# Editing an antibody Fv against an endonuclease domain-containing protein

The binder covers a surface built mostly from loops and helices on an endonuclease domain-containing protein from *Owenweeksia hongkongensis*. Aromatic side chains lie there among basic residues and a few acidic ones.

Target sequence: MPKTYSINGVQLKTNYLKLFYNPKLKQRARTFRKARNLPEVLFWVRVNKGQFYGLDFDRQKIVGNYIVDFYCKSLGLIVEIDGSSHLGREEEDAVREAWLSDQGCRIIRFTTVLILEHMDQVIEELEDFVLENYT

Starting antibody Fv: VH: EVKLEESGGGLVQPGGSMKLSCVASGFDLDDAVMNWVRQSPEKGLEWVAEIDNDGEESVTYYAESVKGRFTISSDKSKRSVYLQMNNLRAEDTGIYFCSLTDEDGEYWGQGTLVTVSS VL: QAVVTQESALTTSPGETVTLTCRSSTGAVLKTNGVNWVQEKPDHLFTGLIGGTDNRFPGVPARFSGSLIGDKAALTITGAQTDDEAIYFCALNDPTGIVFGGGTKLTVL

Folding the sequences together gives this model.
């Protein structure tokens, strides 16, 4: 029996996606999960174990040919925490984002500053995003 | 060395049920992505179901032709993957293989024959 | 669901280079489709050769390579050997799941 999810009494529409899984990335993803990245850990502690309305988020998940920061399988939702080091990679980032969107994934991005200093706002923005796109 | 061994096939009448098993030796199923694939003379190779164990919870996927009738599951402690097949039809006849892909290879079992016939 | 088409049969000779192709009815095959190539020998002995379009698995002979050629995925055997005689299947990921081609029977004479 499929799980159902709601935010504040509003039922969510799930979006499970069967996506290409590149096994070549498996060891890299495991290595990334062991790294201590403070903004990612802070977000993870807030949403793990179903704390965000019963939804599961996987860290450093392989999606196609990419490893994403967080992936919610029941929504096809990617959460990325962006630092300033993305300069000069705009074309590669655009190709990645276009492919993920074409497969039915959605991406929400938070800056490192927002994660470190305004976690309540991060959670509120995530709530609003999910309510806007999955109802 | 990774080895997969299917079992549980046989003859069954239409509308019947059958459970297939696949035992993996030499590999942990902790984050494994496993598939059932069947082969028949009429349709060749046909993907049946997948269980994706890579994450906090496992997620399953099914070919449209079997959705609602078949259930894939795994038991990591027994290194096993199962396919419960209900309401079987003649077109489900074929050799059923389990397969597993990781960075070191794609492995298939020897197959188990399922015959659905009156 | 996509229809995946392969040559039904090809013949080559030892030492020659042969290329098998894999076409999708839904459009050009992209690297992101994650094409797998699998070899079948008698009796239903399947061995994975290529995953993710061009990733040759460890232990697979270097003469096997995967690529995209035009709108199709391709498996190239550079310097075919007599024990490469087999049936070769490609598989594509699409929104409905994994779709296999009909297989190419390769004869090495």

Numbering is sequential along each chain. On the target, a loop presents Tyr16, Lys18, Phe20 and Tyr21, then enters a basic helix bearing Lys24, Lys26 and Arg30. Asp56, Asp58, Lys61 and Lys73 form a region of mixed charge, and another helix contributes Trp99, Asp102 and Gln103.

All structures and effects on binding are computed, and none has been tested experimentally. Each step edits the running best, initially the starting design, and is judged against it.

## The light chain at the target's aromatic residues and Asp102

The first step, heavy-chain E103K with light-chain N93V, gives a variant predicted to bind far worse. Beforehand, light-chain Asn93 rests against target Phe20, and heavy-chain Glu103 grazes the basic helix. Lysine could be repelled there, but the variant cannot be placed reliably on the target, and neither edit can be singled out.

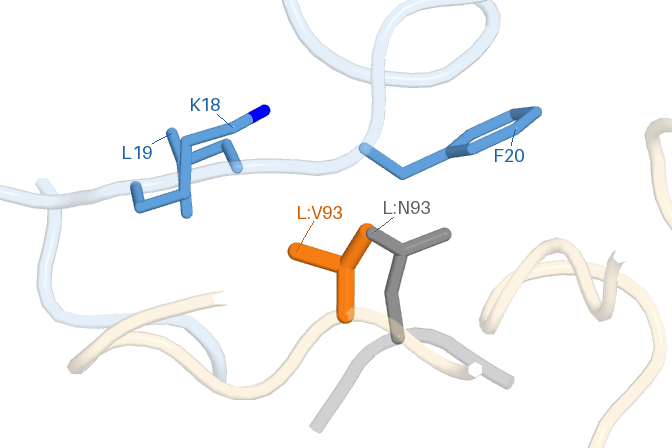
Light-chain N93V is shown near target Lys18, Leu19 and Phe20, with the old side chain gray, the new one orange and target residues blue. Throughout, dashed lines are the polar contacts of just the one model drawn; some don't hold up in repeat predictions, and the text doesn't count them.

Light-chain T32Y/G34S is predicted to weaken binding greatly. Light-chain Thr32 lies against target Trp99 and hydrogen-bonds to it, while light-chain Gly34 skims target Phe20. Larger side chains may crowd these rings, although no dependable model of the variant complex emerges to show this.

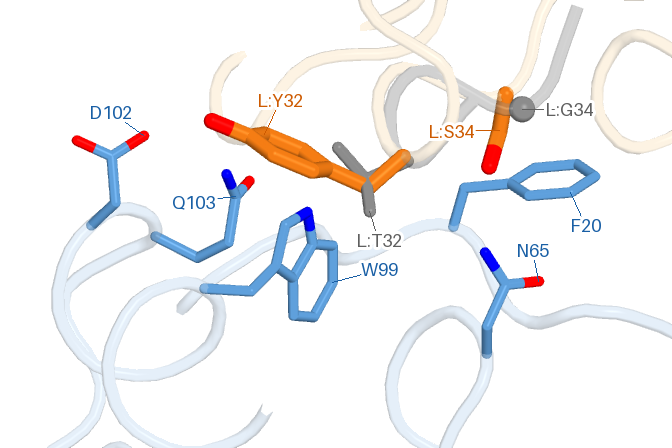
Light-chain T32Y/G34S is shown with target Phe20, Asn65 and Trp99.

In the modelled complex, light-chain P95R binds more favorably than the running best. The proline has no persistent target contact, whereas arginine forms a salt bridge with target Asp102 and a hydrogen bond to its backbone. This new attachment apparently outweighs the loss of a salt bridge between heavy-chain Asp54 and target Arg33. P95R is the first edit carried forward.

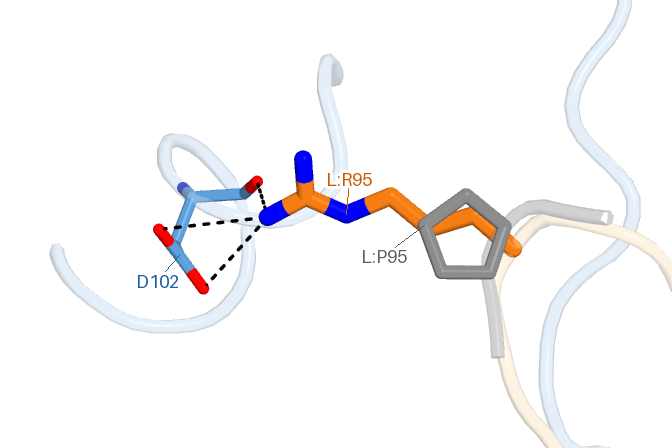
Light-chain P95R is shown with target Asp102.

## CDR-H2 and the region of mixed charge

Heavy-chain G55A makes the Fv bind worse in the prediction. Both glycine and alanine only brush the target, but the neighboring contacts shift. Heavy-chain Asp54 regains target Arg33 and moves its backbone hydrogen bond from target Lys73 to Lys61, while heavy-chain Glu57 loses its salt bridge to target Lys3. Glycine may permit a loop shape that alanine disfavors.

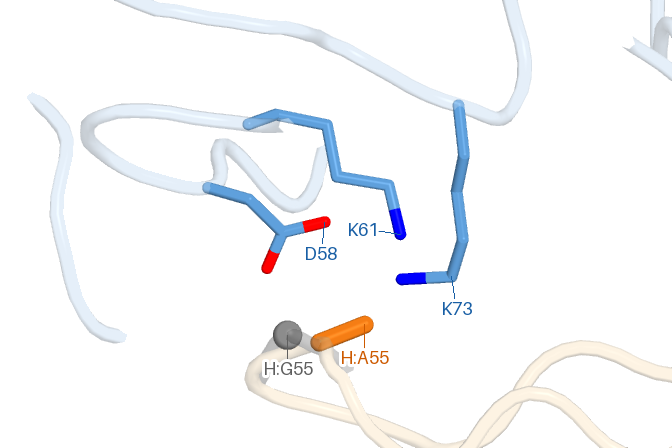
Heavy-chain G55A is shown with target Asp58, Lys61 and Lys73.

The heavy-chain D52H variant is expected to bind far worse. The aspartate forms a salt bridge with target Lys61, which a bulkier and mostly neutral histidine is unlikely to preserve. The variant has no reliable binding arrangement, but this lone edit suggests that a small acidic side chain matters here.

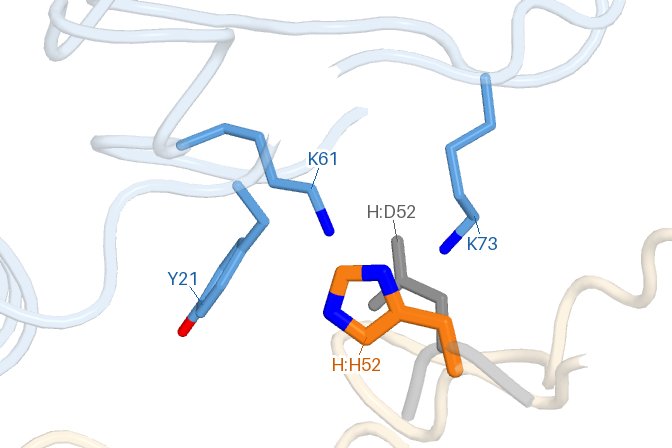
Heavy-chain D52H is shown with target Tyr21, Lys61 and Lys73.

## The two helices and the loops of the site

Heavy-chain E103S with light-chain T32Y is predicted to weaken binding. In the running best, heavy-chain Glu103 forms a salt bridge with target Arg30, whereas serine merely grazes target Pro23. Light-chain Tyr32 still lies against target Trp99 but lacks threonine's hydrogen bond, and heavy-chain Asp54 loses its hold on target Tyr21. Any of these losses could contribute.

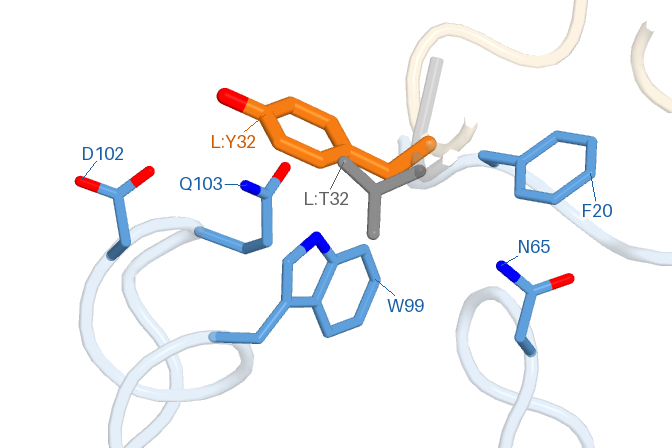
Light-chain T32Y is shown with target Trp99, Asp102 and Gln103.

Modelled with the target, heavy-chain F27I/G55P binds far less favorably than the running best. Neither new side chain makes a lasting target contact. Heavy-chain Asp54, however, leaves target Tyr21 and, while pairing with target Lys73, approaches the like charges of target Asp56 and Asp58. Proline's constrained backbone plausibly reshapes CDR-H2, though F27I may also contribute.

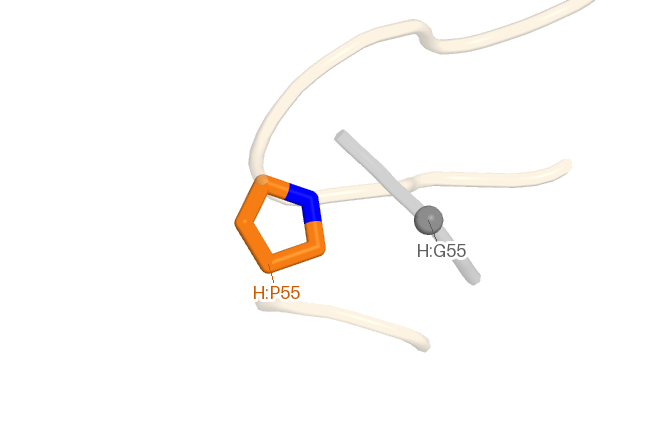
Heavy-chain G55P is shown with the old binder laid onto the new pose and no target residue close enough to draw.

Heavy-chain E56D with light-chain G34Y makes predicted binding much worse. The shorter heavy-chain acid stays near the negative charge of target Asp56 but no longer packs against it, and its backbone hydrogen bond moves there from target Asp58. Light-chain Tyr34 gains contact with target Phe20, Asn22 and Asn65, hydrogen-bonding to the last, while heavy-chain Asp54 again loses target Tyr21. The added contacts may come at the cost of fit elsewhere.

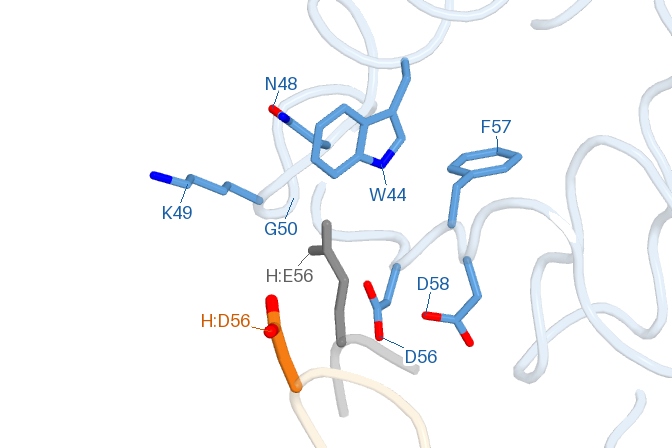
Heavy-chain E56D is shown with target Asp56, Phe57 and Asp58.

The variant combining heavy-chain V33T and light-chain G34P is computed to bind far worse, and its position on the target is uncertain. Threonine introduces a hydroxyl where valine meets target Tyr21, and proline stiffens the backbone beside target Phe20. Either could be responsible. The running best still carries only P95R.

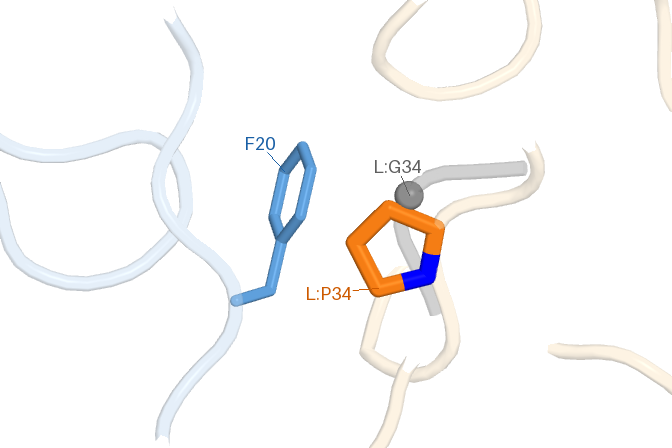
Light-chain G34P is shown near target Phe20, with the variant laid onto the earlier design's pose.

## Contacts with target Pro23, Lys24 and Trp99

Heavy-chain T101D with light-chain N55D is predicted to strengthen binding. The contacts do not explain this: heavy-chain Asp101 touches target Pro23 less than threonine does, and light-chain Asp55 stays against target Lys24 without asparagine's hydrogen bond. Added negative charge may suit the basic helix at longer range. Both edits are carried forward.

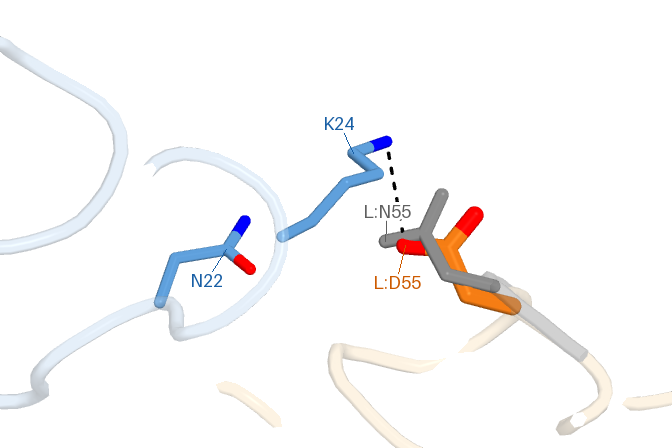
Light-chain N55D is shown with target Asn22 and Lys24.

In the modelled complex, light-chain T32A binds about as favorably as the running best. Alanine keeps the packing against target Trp99 and gives up the hydrogen bond, which therefore seems to contribute little. Loss of that bond is thus an unlikely explanation for the earlier T32Y results. Threonine is retained.

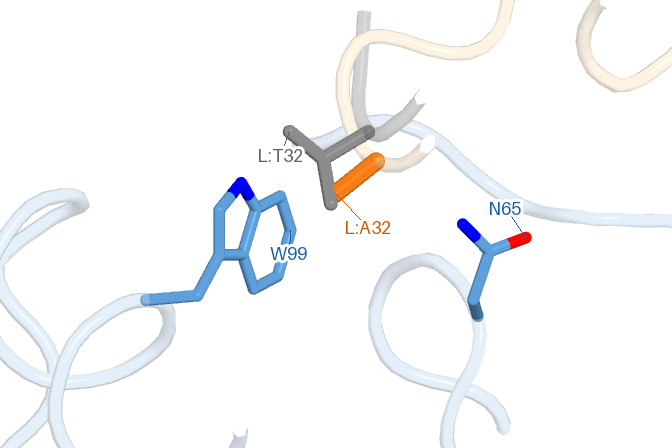
Light-chain T32A is shown with target Asn65 and Trp99.

## Around target Phe20 and Tyr21

Heavy-chain V33L/D54I makes the Fv bind better in the prediction. Both positions pack against target Tyr21 before and after the edits. Isoleucine gives up aspartate's hydrogen bond to that tyrosine but keeps the backbone hydrogen bond to target Lys73. Heavy-chain Glu57 gains packing and a hydrogen bond with target Tyr16, although salt bridges to target Lys3 and Lys26 are lost. A more hydrophobic surround for the ring is a plausible benefit, and the two edits are carried forward together.

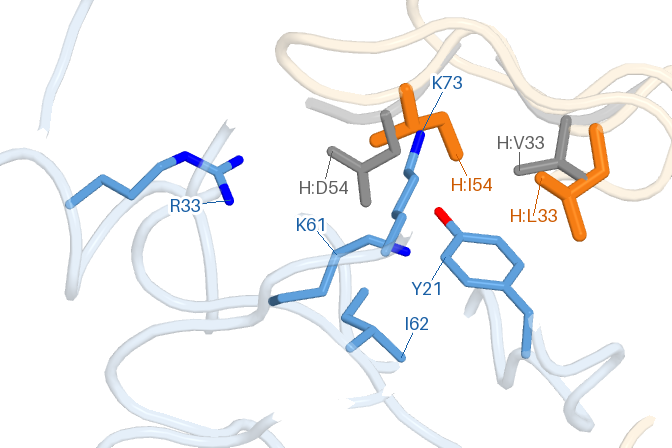
Heavy-chain V33L/D54I is shown with target Tyr21, Lys61 and Lys73.

The variant with heavy-chain E56N and light-chain G52I is expected to bind far worse. Asparagine preserves glutamate's contacts with target Asp56 and Asp58, while isoleucine presses on target Phe20 and Asn22 where glycine makes scarcely any contact. Heavy-chain Glu57 loses packing with target Asp56, and light-chain Thr32 its hydrogen bond. The added bulk may displace the Fv, but the edits are not tested separately.

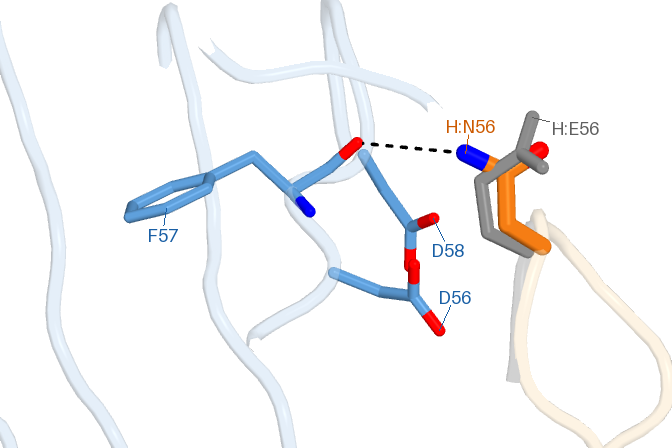
Heavy-chain E56N is shown with target Asp56, Phe57 and Asp58.

Heavy-chain D31E/L33F is predicted to weaken binding sharply. Glutamate adds a salt bridge to target Arg30, and phenylalanine still meets target Tyr21. However, heavy-chain Asp52 loses a salt bridge with target Lys73, and heavy-chain Glu56 loses its backbone hydrogen bond to target Asp58. The larger ring may push CDR-H2 out of position.

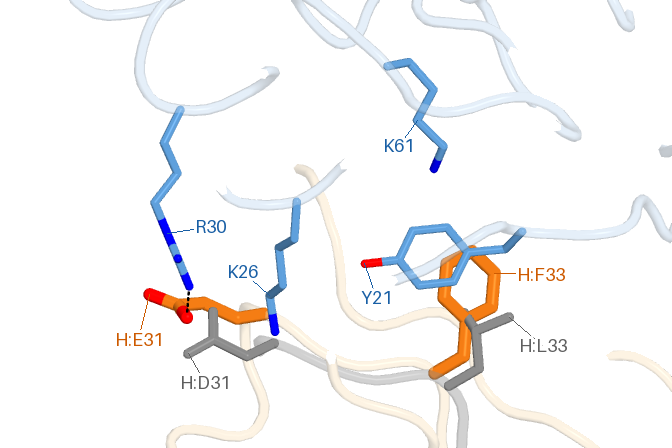
Heavy-chain D31E/L33F is shown with target Tyr21, Lys26, Arg30 and Lys61.

Modelled with the target, heavy-chain L33I binds less favorably than the running best. Both isomers contact target Tyr21, but heavy-chain Glu57 no longer packs against target Tyr16. Since their size and hydrophobicity are similar, the position of the branch probably matters. Leucine stays.

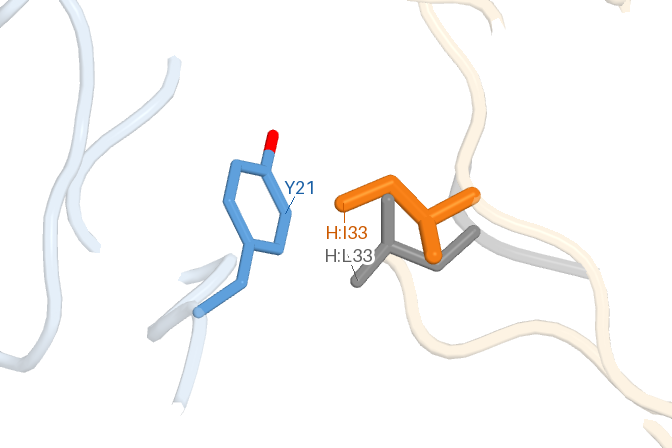
Heavy-chain L33I is shown with target Tyr21.

## The interface as a whole

The best design carries heavy-chain V33L/D54I/T101D and light-chain N55D/P95R. It is predicted to bind far better than the starting design, with a confidently modelled interface.

Final sequence: VH: EVKLEESGGGLVQPGGSMKLSCVASGFDLDDALMNWVRQSPEKGLEWVAEIDNIGEESVTYYAESVKGRFTISSDKSKRSVYLQMNNLRAEDTGIYFCSLDDEDGEYWGQGTLVTVSS VL: QAVVTQESALTTSPGETVTLTCRSSTGAVLKTNGVNWVQEKPDHLFTGLIGGTDDRFPGVPARFSGSLIGDKAALTITGAQTDDEAIYFCALNDRTGIVFGGGTKLTVL

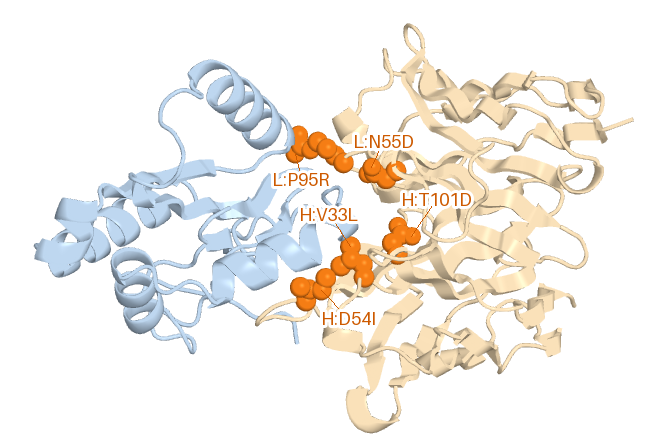
The final complex is shown with the target pale blue, the binder pale orange and the side chains that differ from the start as orange spheres.

The predictions favor aliphatic packing around target Tyr21, supplied by heavy-chain Leu33 and Ile54, with acidic residues facing the target's basic ones. Heavy-chain Asp52 pairs with target Lys61 and Lys73, and heavy-chain Glu50, Asp102 and Glu103 pair with target Lys18, Lys26 and Arg30, respectively. Aspartates at heavy-chain 101 and light-chain 55 are favored as a pair. Heavy-chain Trp47, Val59 and Tyr61 cover target Tyr16 to Lys18, though no step probes them.

In the light chain, arginine is favored at position 95, although in the final model it rests against target Gln103 and no longer bridges to target Asp102. A small side chain at light-chain 32 appears sufficient for target Trp99.

The predictions disfavor histidine at heavy-chain 52, isoleucine in place of heavy-chain Leu33, and the tested replacements of heavy-chain Gly55. On the weaker evidence of paired edits, they also argue against replacing heavy-chain Glu56 or Glu103, or enlarging light-chain Gly34 or Gly52 beside target Phe20, even where a larger side chain adds contacts.